User: The target is the IraD/Gp25-like domain-containing protein from Desulfurobacterium indicum.

Target sequence: MVEGIEDLRQRVRIVLETPKGFDPHRPEFGSNIWQWLDRPFTEAMPNVIAEAYEAIERWITDFKVSQIKVEEANENGRFFFSIRGIWNGEAVEVEV

Starting minibinder: SEEREREFLKLLSRAQAVAREFKSVVQSGKQDIKILTRNYNELKKLVPLMKAVGDEGKALIIMYVRIVLNFVKKALDIVKAQ

The predicted pose of the binder on its target:
């Protein structure tokens, strides 16, 4: 159990959900996922995944992502992405 | 049924309009709290309605609308913190 892994999850969630350029205190922070949110689902999903890779690569440099999947939200709607990769030398999977 | 499908498509159309308006707000760079609040309130209402009307084949579409909701919520939180 791990304060560290939960902190990683929060950092990933924040970088993905923050529209790049929208936070004046951190104008380059975030992702461009927002650019795809008005598109048909089948067109949007590959691009959402690509933008998620780019954002994590730029801002969460200690997490080397190998796979991102968009998964069904549970009844609470707490996560939509399953992200696998190497963090601190260990294979991890975070749900955001 | 055709009635449930038609109703779901109407709800989806409303969600898509919100997503388009949200994208315009973000693209403009203007932090319009009134528009973002309206976007948030509409999506909060739409998601459970879509779940009630949709069938199992609609789960991924509804999940996508929830992603839009999360982005709008985050944007609104940023504006409120200013």

Model: Every structure and effect on binding described here is computed rather than measured.

User: What does K74R do? The binder's K74, on helix 3, only grazes the target's E17 and T18.

Model: The mutant ranks far better and becomes the current lead. R74 rests against E17 and hydrogen-bonds to T18, although contacts with target F22 and L37 are lost elsewhere. Arginine's longer reach and broad, charged tip probably suit this polar patch.

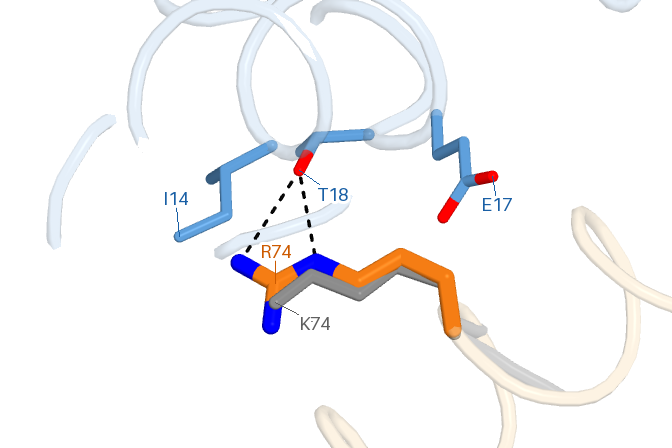
K74R beside target I14, E17 and T18, with the old side chain gray, the new one orange and target residues blue. Each close-up shows one of several predicted models, with close polar atoms joined by dashes; the text follows the consensus of the predictions, so the two can differ.

User: And R20K, on helix 1, where arginine lies against target D38?

Model: It ranks about the same, so R20 stays. Lysine hardly reaches D38, suggesting that close contact here contributes little.

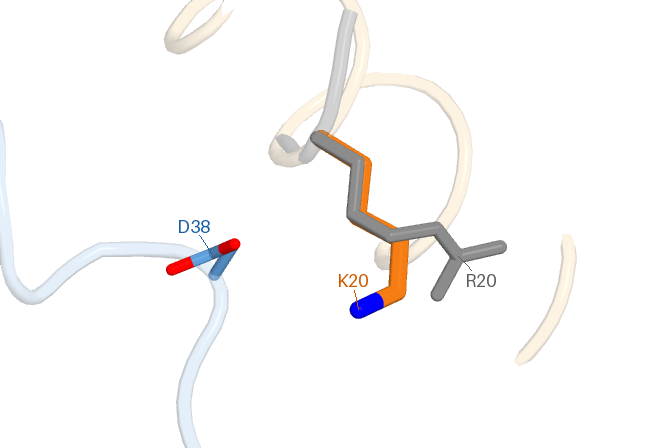
R20K with target D38.

User: I67, on helix 3, touches target F80. What about I67Y?

Model: Predicted binding is essentially unchanged, and I67 is kept. Tyrosine instead meets target F81 and V96, hydrogen-bonding to their backbones, which may just trade one useful contact for another.

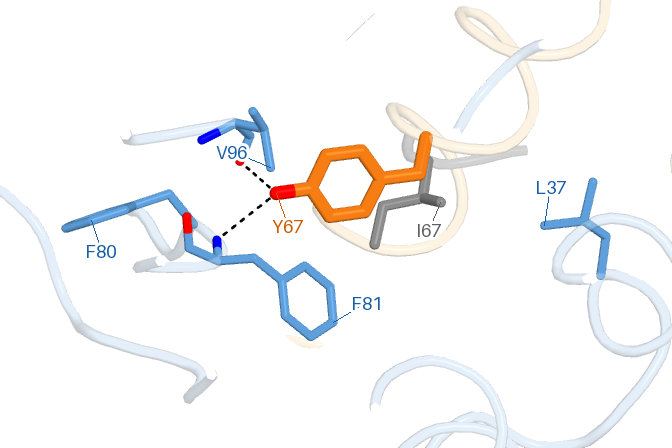
I67Y with target L37, F80, F81 and V96.

User: How does L60K fare? This helix 3 leucine leans on target F41.

Model: It ranks level with the current lead and is set aside. Lysine retains F41 and forms a salt bridge with target E72. The cost of drawing those charges from water may cancel the gain.

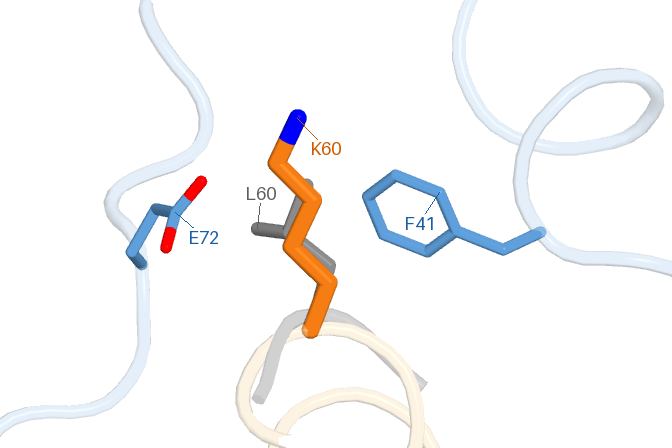
L60K with target F41 and E72.

User: The binder's F71, on helix 3, sits among target L16, E17, I33, W34 and L37. What happens with F71R?

Model: The mutant ranks far worse and is dropped. Its pose is too uncertain to read contacts from, but a charge is probably unwelcome in this largely hydrophobic pocket.

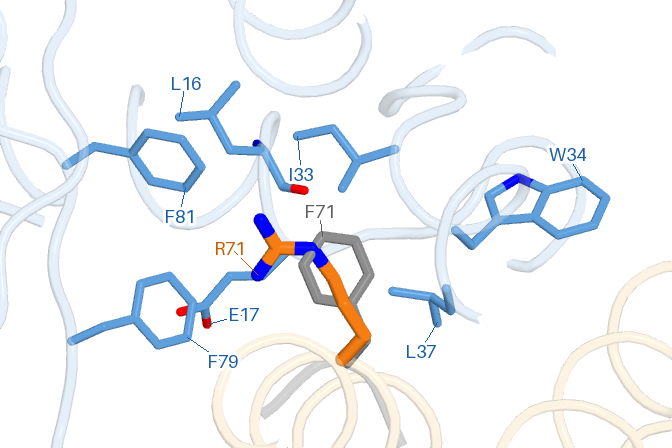
F71R with target L16, E17, I33, W34 and L37.

User: What about F71W in that same pocket?

Model: It is predicted to bind far more weakly, so F71 remains. No reliable arrangement emerges, and crowding by the larger ring system is only a plausible explanation.

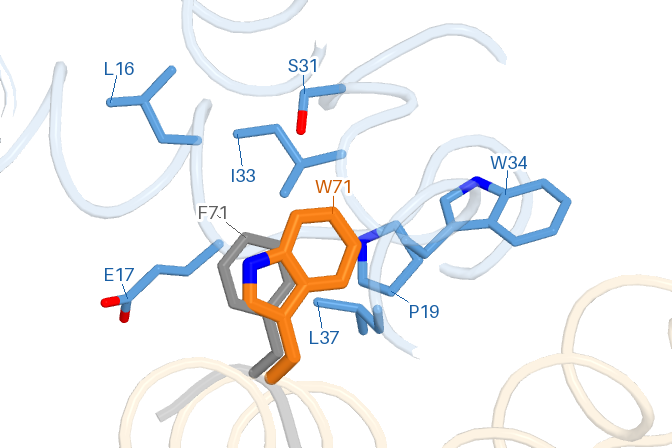
F71W with target L16, E17, P19, I33, W34 and L37.

User: Back at the leucine touching target F41, what does L60F do?

Model: The ranking hardly moves, and L60 stays. Phenylalanine contacts target F41, V70 and E72. With lysine also tolerated, this position seems undemanding.

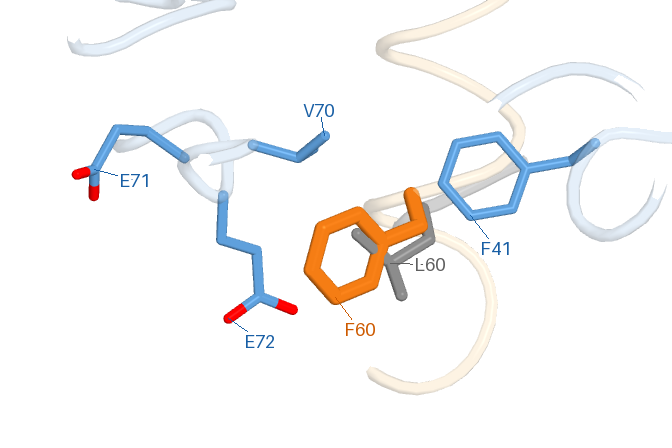
L60F with target F41, V70, E71 and E72.

User: A59, on helix 3, just brushes target E72. And A59R?

Model: No real change in binding is predicted, so alanine is retained. Arginine makes a salt bridge with E72, but the pair may be too exposed to water to matter.

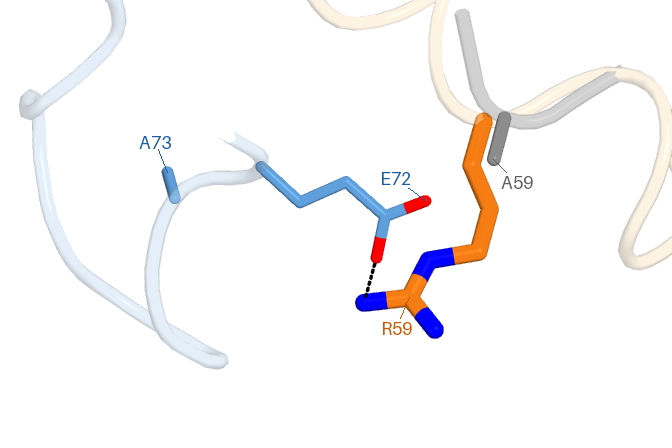
A59R with target E72 and A73.

User: What about F71I, replacing the ring that contacts target L16, E17, I33, W34 and L37?

Model: This mutant is predicted to bind more tightly, making K74R+F71I the current lead. Isoleucine keeps E17, I33 and W34, gives up L16 and L37, and adds target P19. On helix 1, binder Q16 gains contacts with target L37 and D38, while binder A19 loses D38 and binder K23 loses target Q35. A compact hydrophobic side chain may let the helices settle more comfortably.

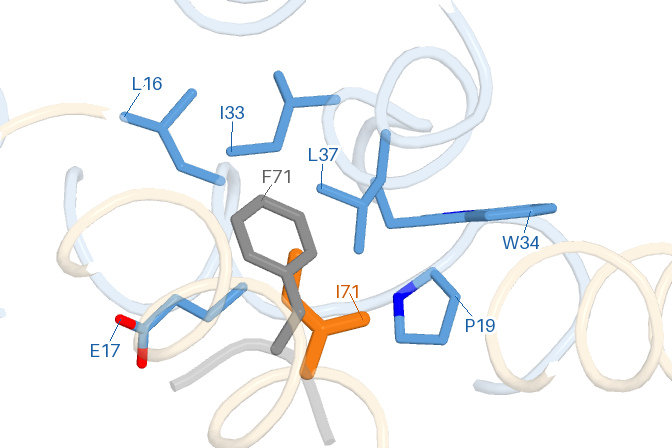
F71I with target L16, E17, P19, I33, W34 and L37.

User: M63, on helix 3, lies against target F79 and F80. How does M63K compare?

Model: It ranks about equally and is not adopted. Lysine touches target G77 and F80 and hydrogen-bonds to the backbone of target E71, while binder K23 loses its salt bridge to target D38. Gains and losses may balance.

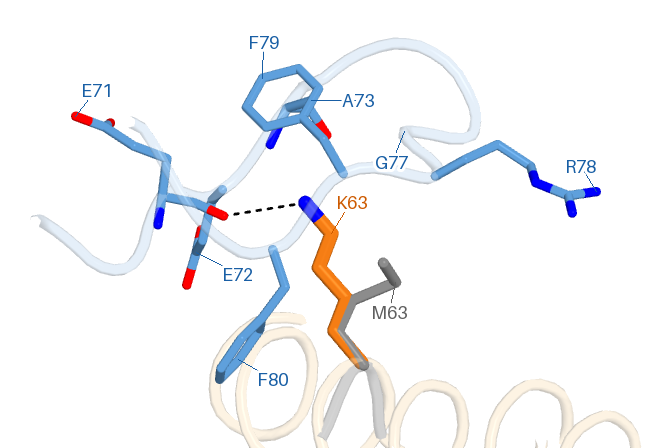
M63K with target E71, G77, F79 and F80.

User: Q31, in a binder loop, touches the target's F22. What does Q31R do?

Model: The complex is predicted to be about as stable, so Q31 stays. Arginine preserves that contact and adds a hydrogen bond to the backbone of target G21, perhaps merely replacing one to water.

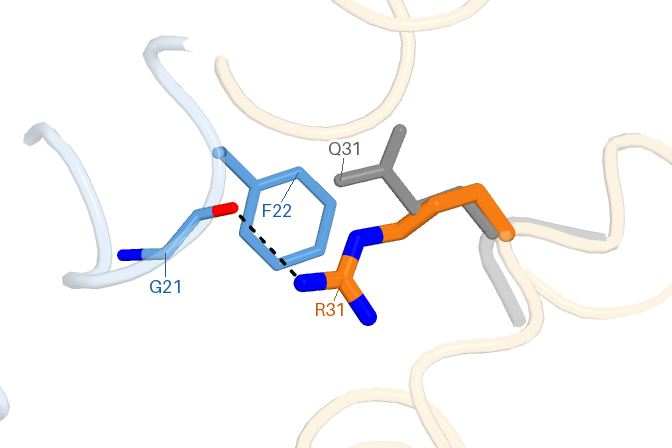
Q31R with target G21 and F22.

User: And V68G? This helix 3 valine meets target W34 and L37.

Model: The ranking is much the same, and valine is kept. Glycine scarcely reaches L37. Binder Q16 loses its contacts as A19 and K23 regain target D38 and Q35, respectively. The valine's packing appears dispensable.

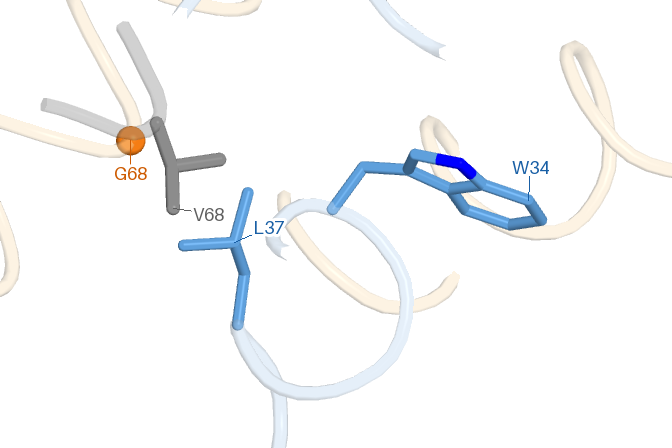
V68G with target W34 and L37.

User: A75, on helix 3, sits against target P19 and F22. What happens with A75Y?

Model: The mutation is predicted to destabilize the complex greatly and is discarded. Tyrosine keeps target F22 but loses P19. Binder F22 also parts from P19, Q31 from target F22, and Q16 stops packing against target L37. The bulky ring probably wedges apart closely fitting surfaces.

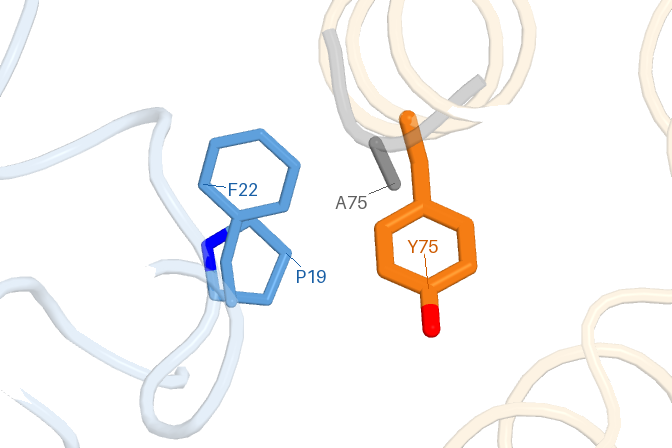
A75Y with target P19 and F22.

User: What about A59E, at the alanine that skims target E72?

Model: It makes no appreciable difference to the ranking, so A59 remains. Glutamate touches E72 despite their like charges. Since neither charge matters here, the site is probably peripheral.

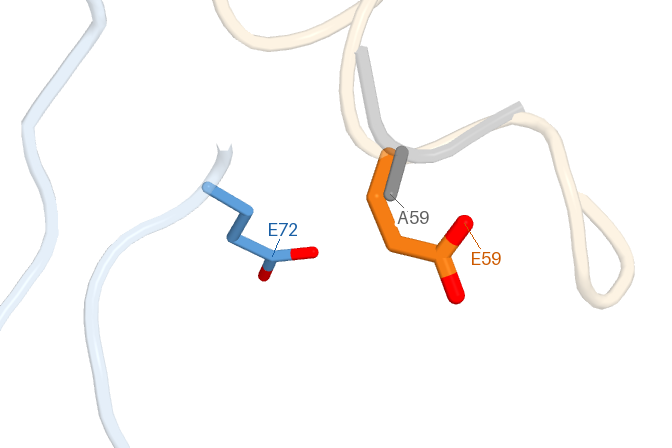
A59E with target E72.

User: A15, on helix 1, makes only glancing contact with target L37. How does A15W fare?

Model: Far weaker binding is predicted, and alanine stays. Tryptophan still hardly touches L37. Binder Q16 loses its contacts while A19 and K23 regain theirs, but V68G shows that same shift without penalty, so the contacts do not explain this result.

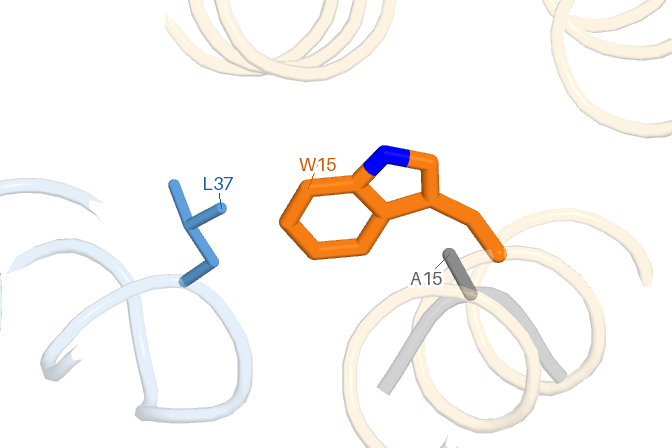
A15W with target L37.

User: Y64, on helix 3, hydrogen-bonds to the backbones of target I33, W36 and L37 and nestles among target W36, L37, F41, M45, V48 and F80. What does Y64K do?

Model: It ranks worse, so Y64 is retained. Lysine hydrogen-bonds to the backbones of target L37 and R39 but packs against only F41 and M45, and the same helix 1 shift recurs. A slender, charged chain probably cannot replace a ring that fills a hydrophobic pocket while its hydroxyl reaches the backbone.

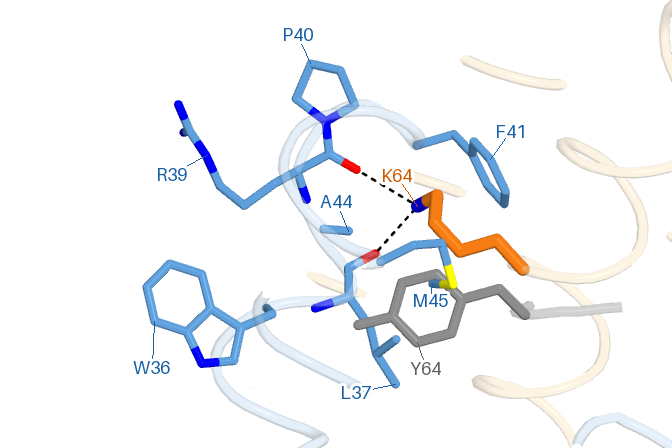
Y64K with target W36, L37, R39, F41 and M45.

User: N70, on helix 3, touches and hydrogen-bonds to target E17. And N70K?

Model: Predicted binding holds steady, and the current lead stands. Lysine touches E17 without the hydrogen bond, while binder M63 and R66 pick up target G77. That bond seems either minor or compensated for.

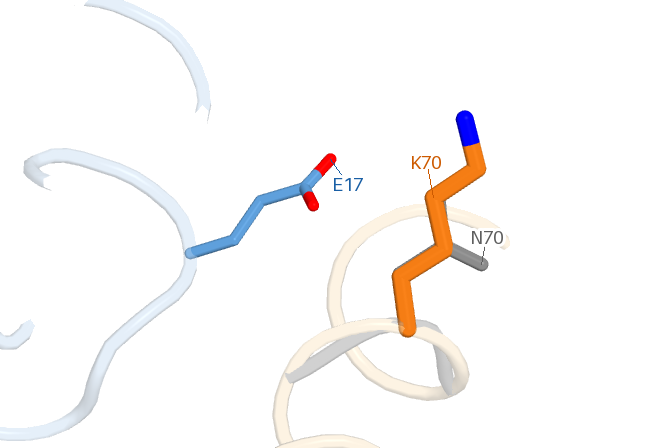
N70K with target E17.

User: The binder's own F22, on helix 1, contacts target P19 and W34. What about F22V?

Model: The mutant is predicted to bind more weakly and is not carried forward. Valine reaches W34 but not P19, although binder K23 regains a hydrogen bond to the backbone of target Q35. Spanning P19 and W34 probably takes the larger side chain.

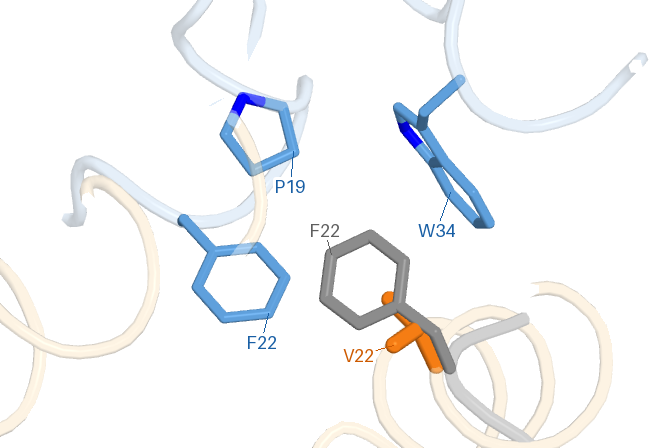
Binder F22V with target P19, F22 and W34.

User: How does I71V compare, given that isoleucine touches target E17, P19, I33 and W34?

Model: The two rank about the same, so I71 stays. Valine loses I33 but holds the others, suggesting that a small, branched hydrophobic residue is enough.

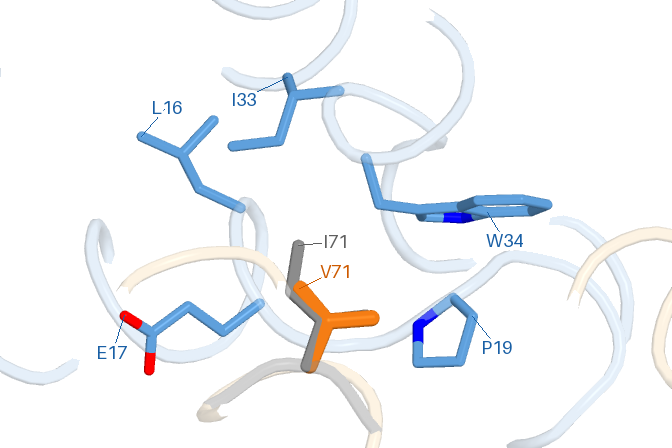
I71V with target L16, E17, P19, I33 and W34.

User: Which design is best overall?

Model: K74R+F71I, which ranks far better than the start and has a confidently predicted interface.

Its sequence: SEEREREFLKLLSRAQAVAREFKSVVQSGKQDIKILTRNYNELKKLVPLMKAVGDEGKALIIMYVRIVLNIVKRALDIVKAQ

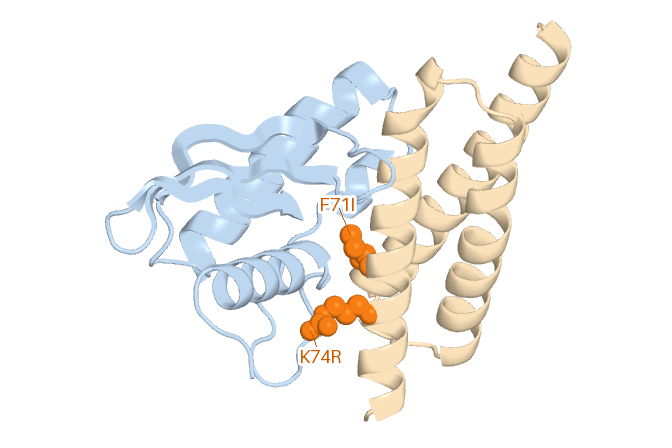
The whole final complex, with the target pale blue, the binder pale orange and the K74R+F71I side chains as orange spheres.

User: What does this target want from a binder?

Model: On helix 3, the predictions favor arginine at 74 beside target E17 and T18, a compact hydrophobic residue such as isoleucine or valine at 71 against target P19 and W34, and tyrosine at 64 in the pocket around target L37, F41 and M45. On helix 1, they favor phenylalanine over valine at 22, bridging target P19 and W34.

They disfavor arginine or tryptophan at 71, lysine at 64, and large aromatics in place of the alanines at 15 and 75. Salt bridges to target E72 from 59 or 60, and new hydrogen bonds to the target backbone from 31, 63 or 67, bring no predicted gain.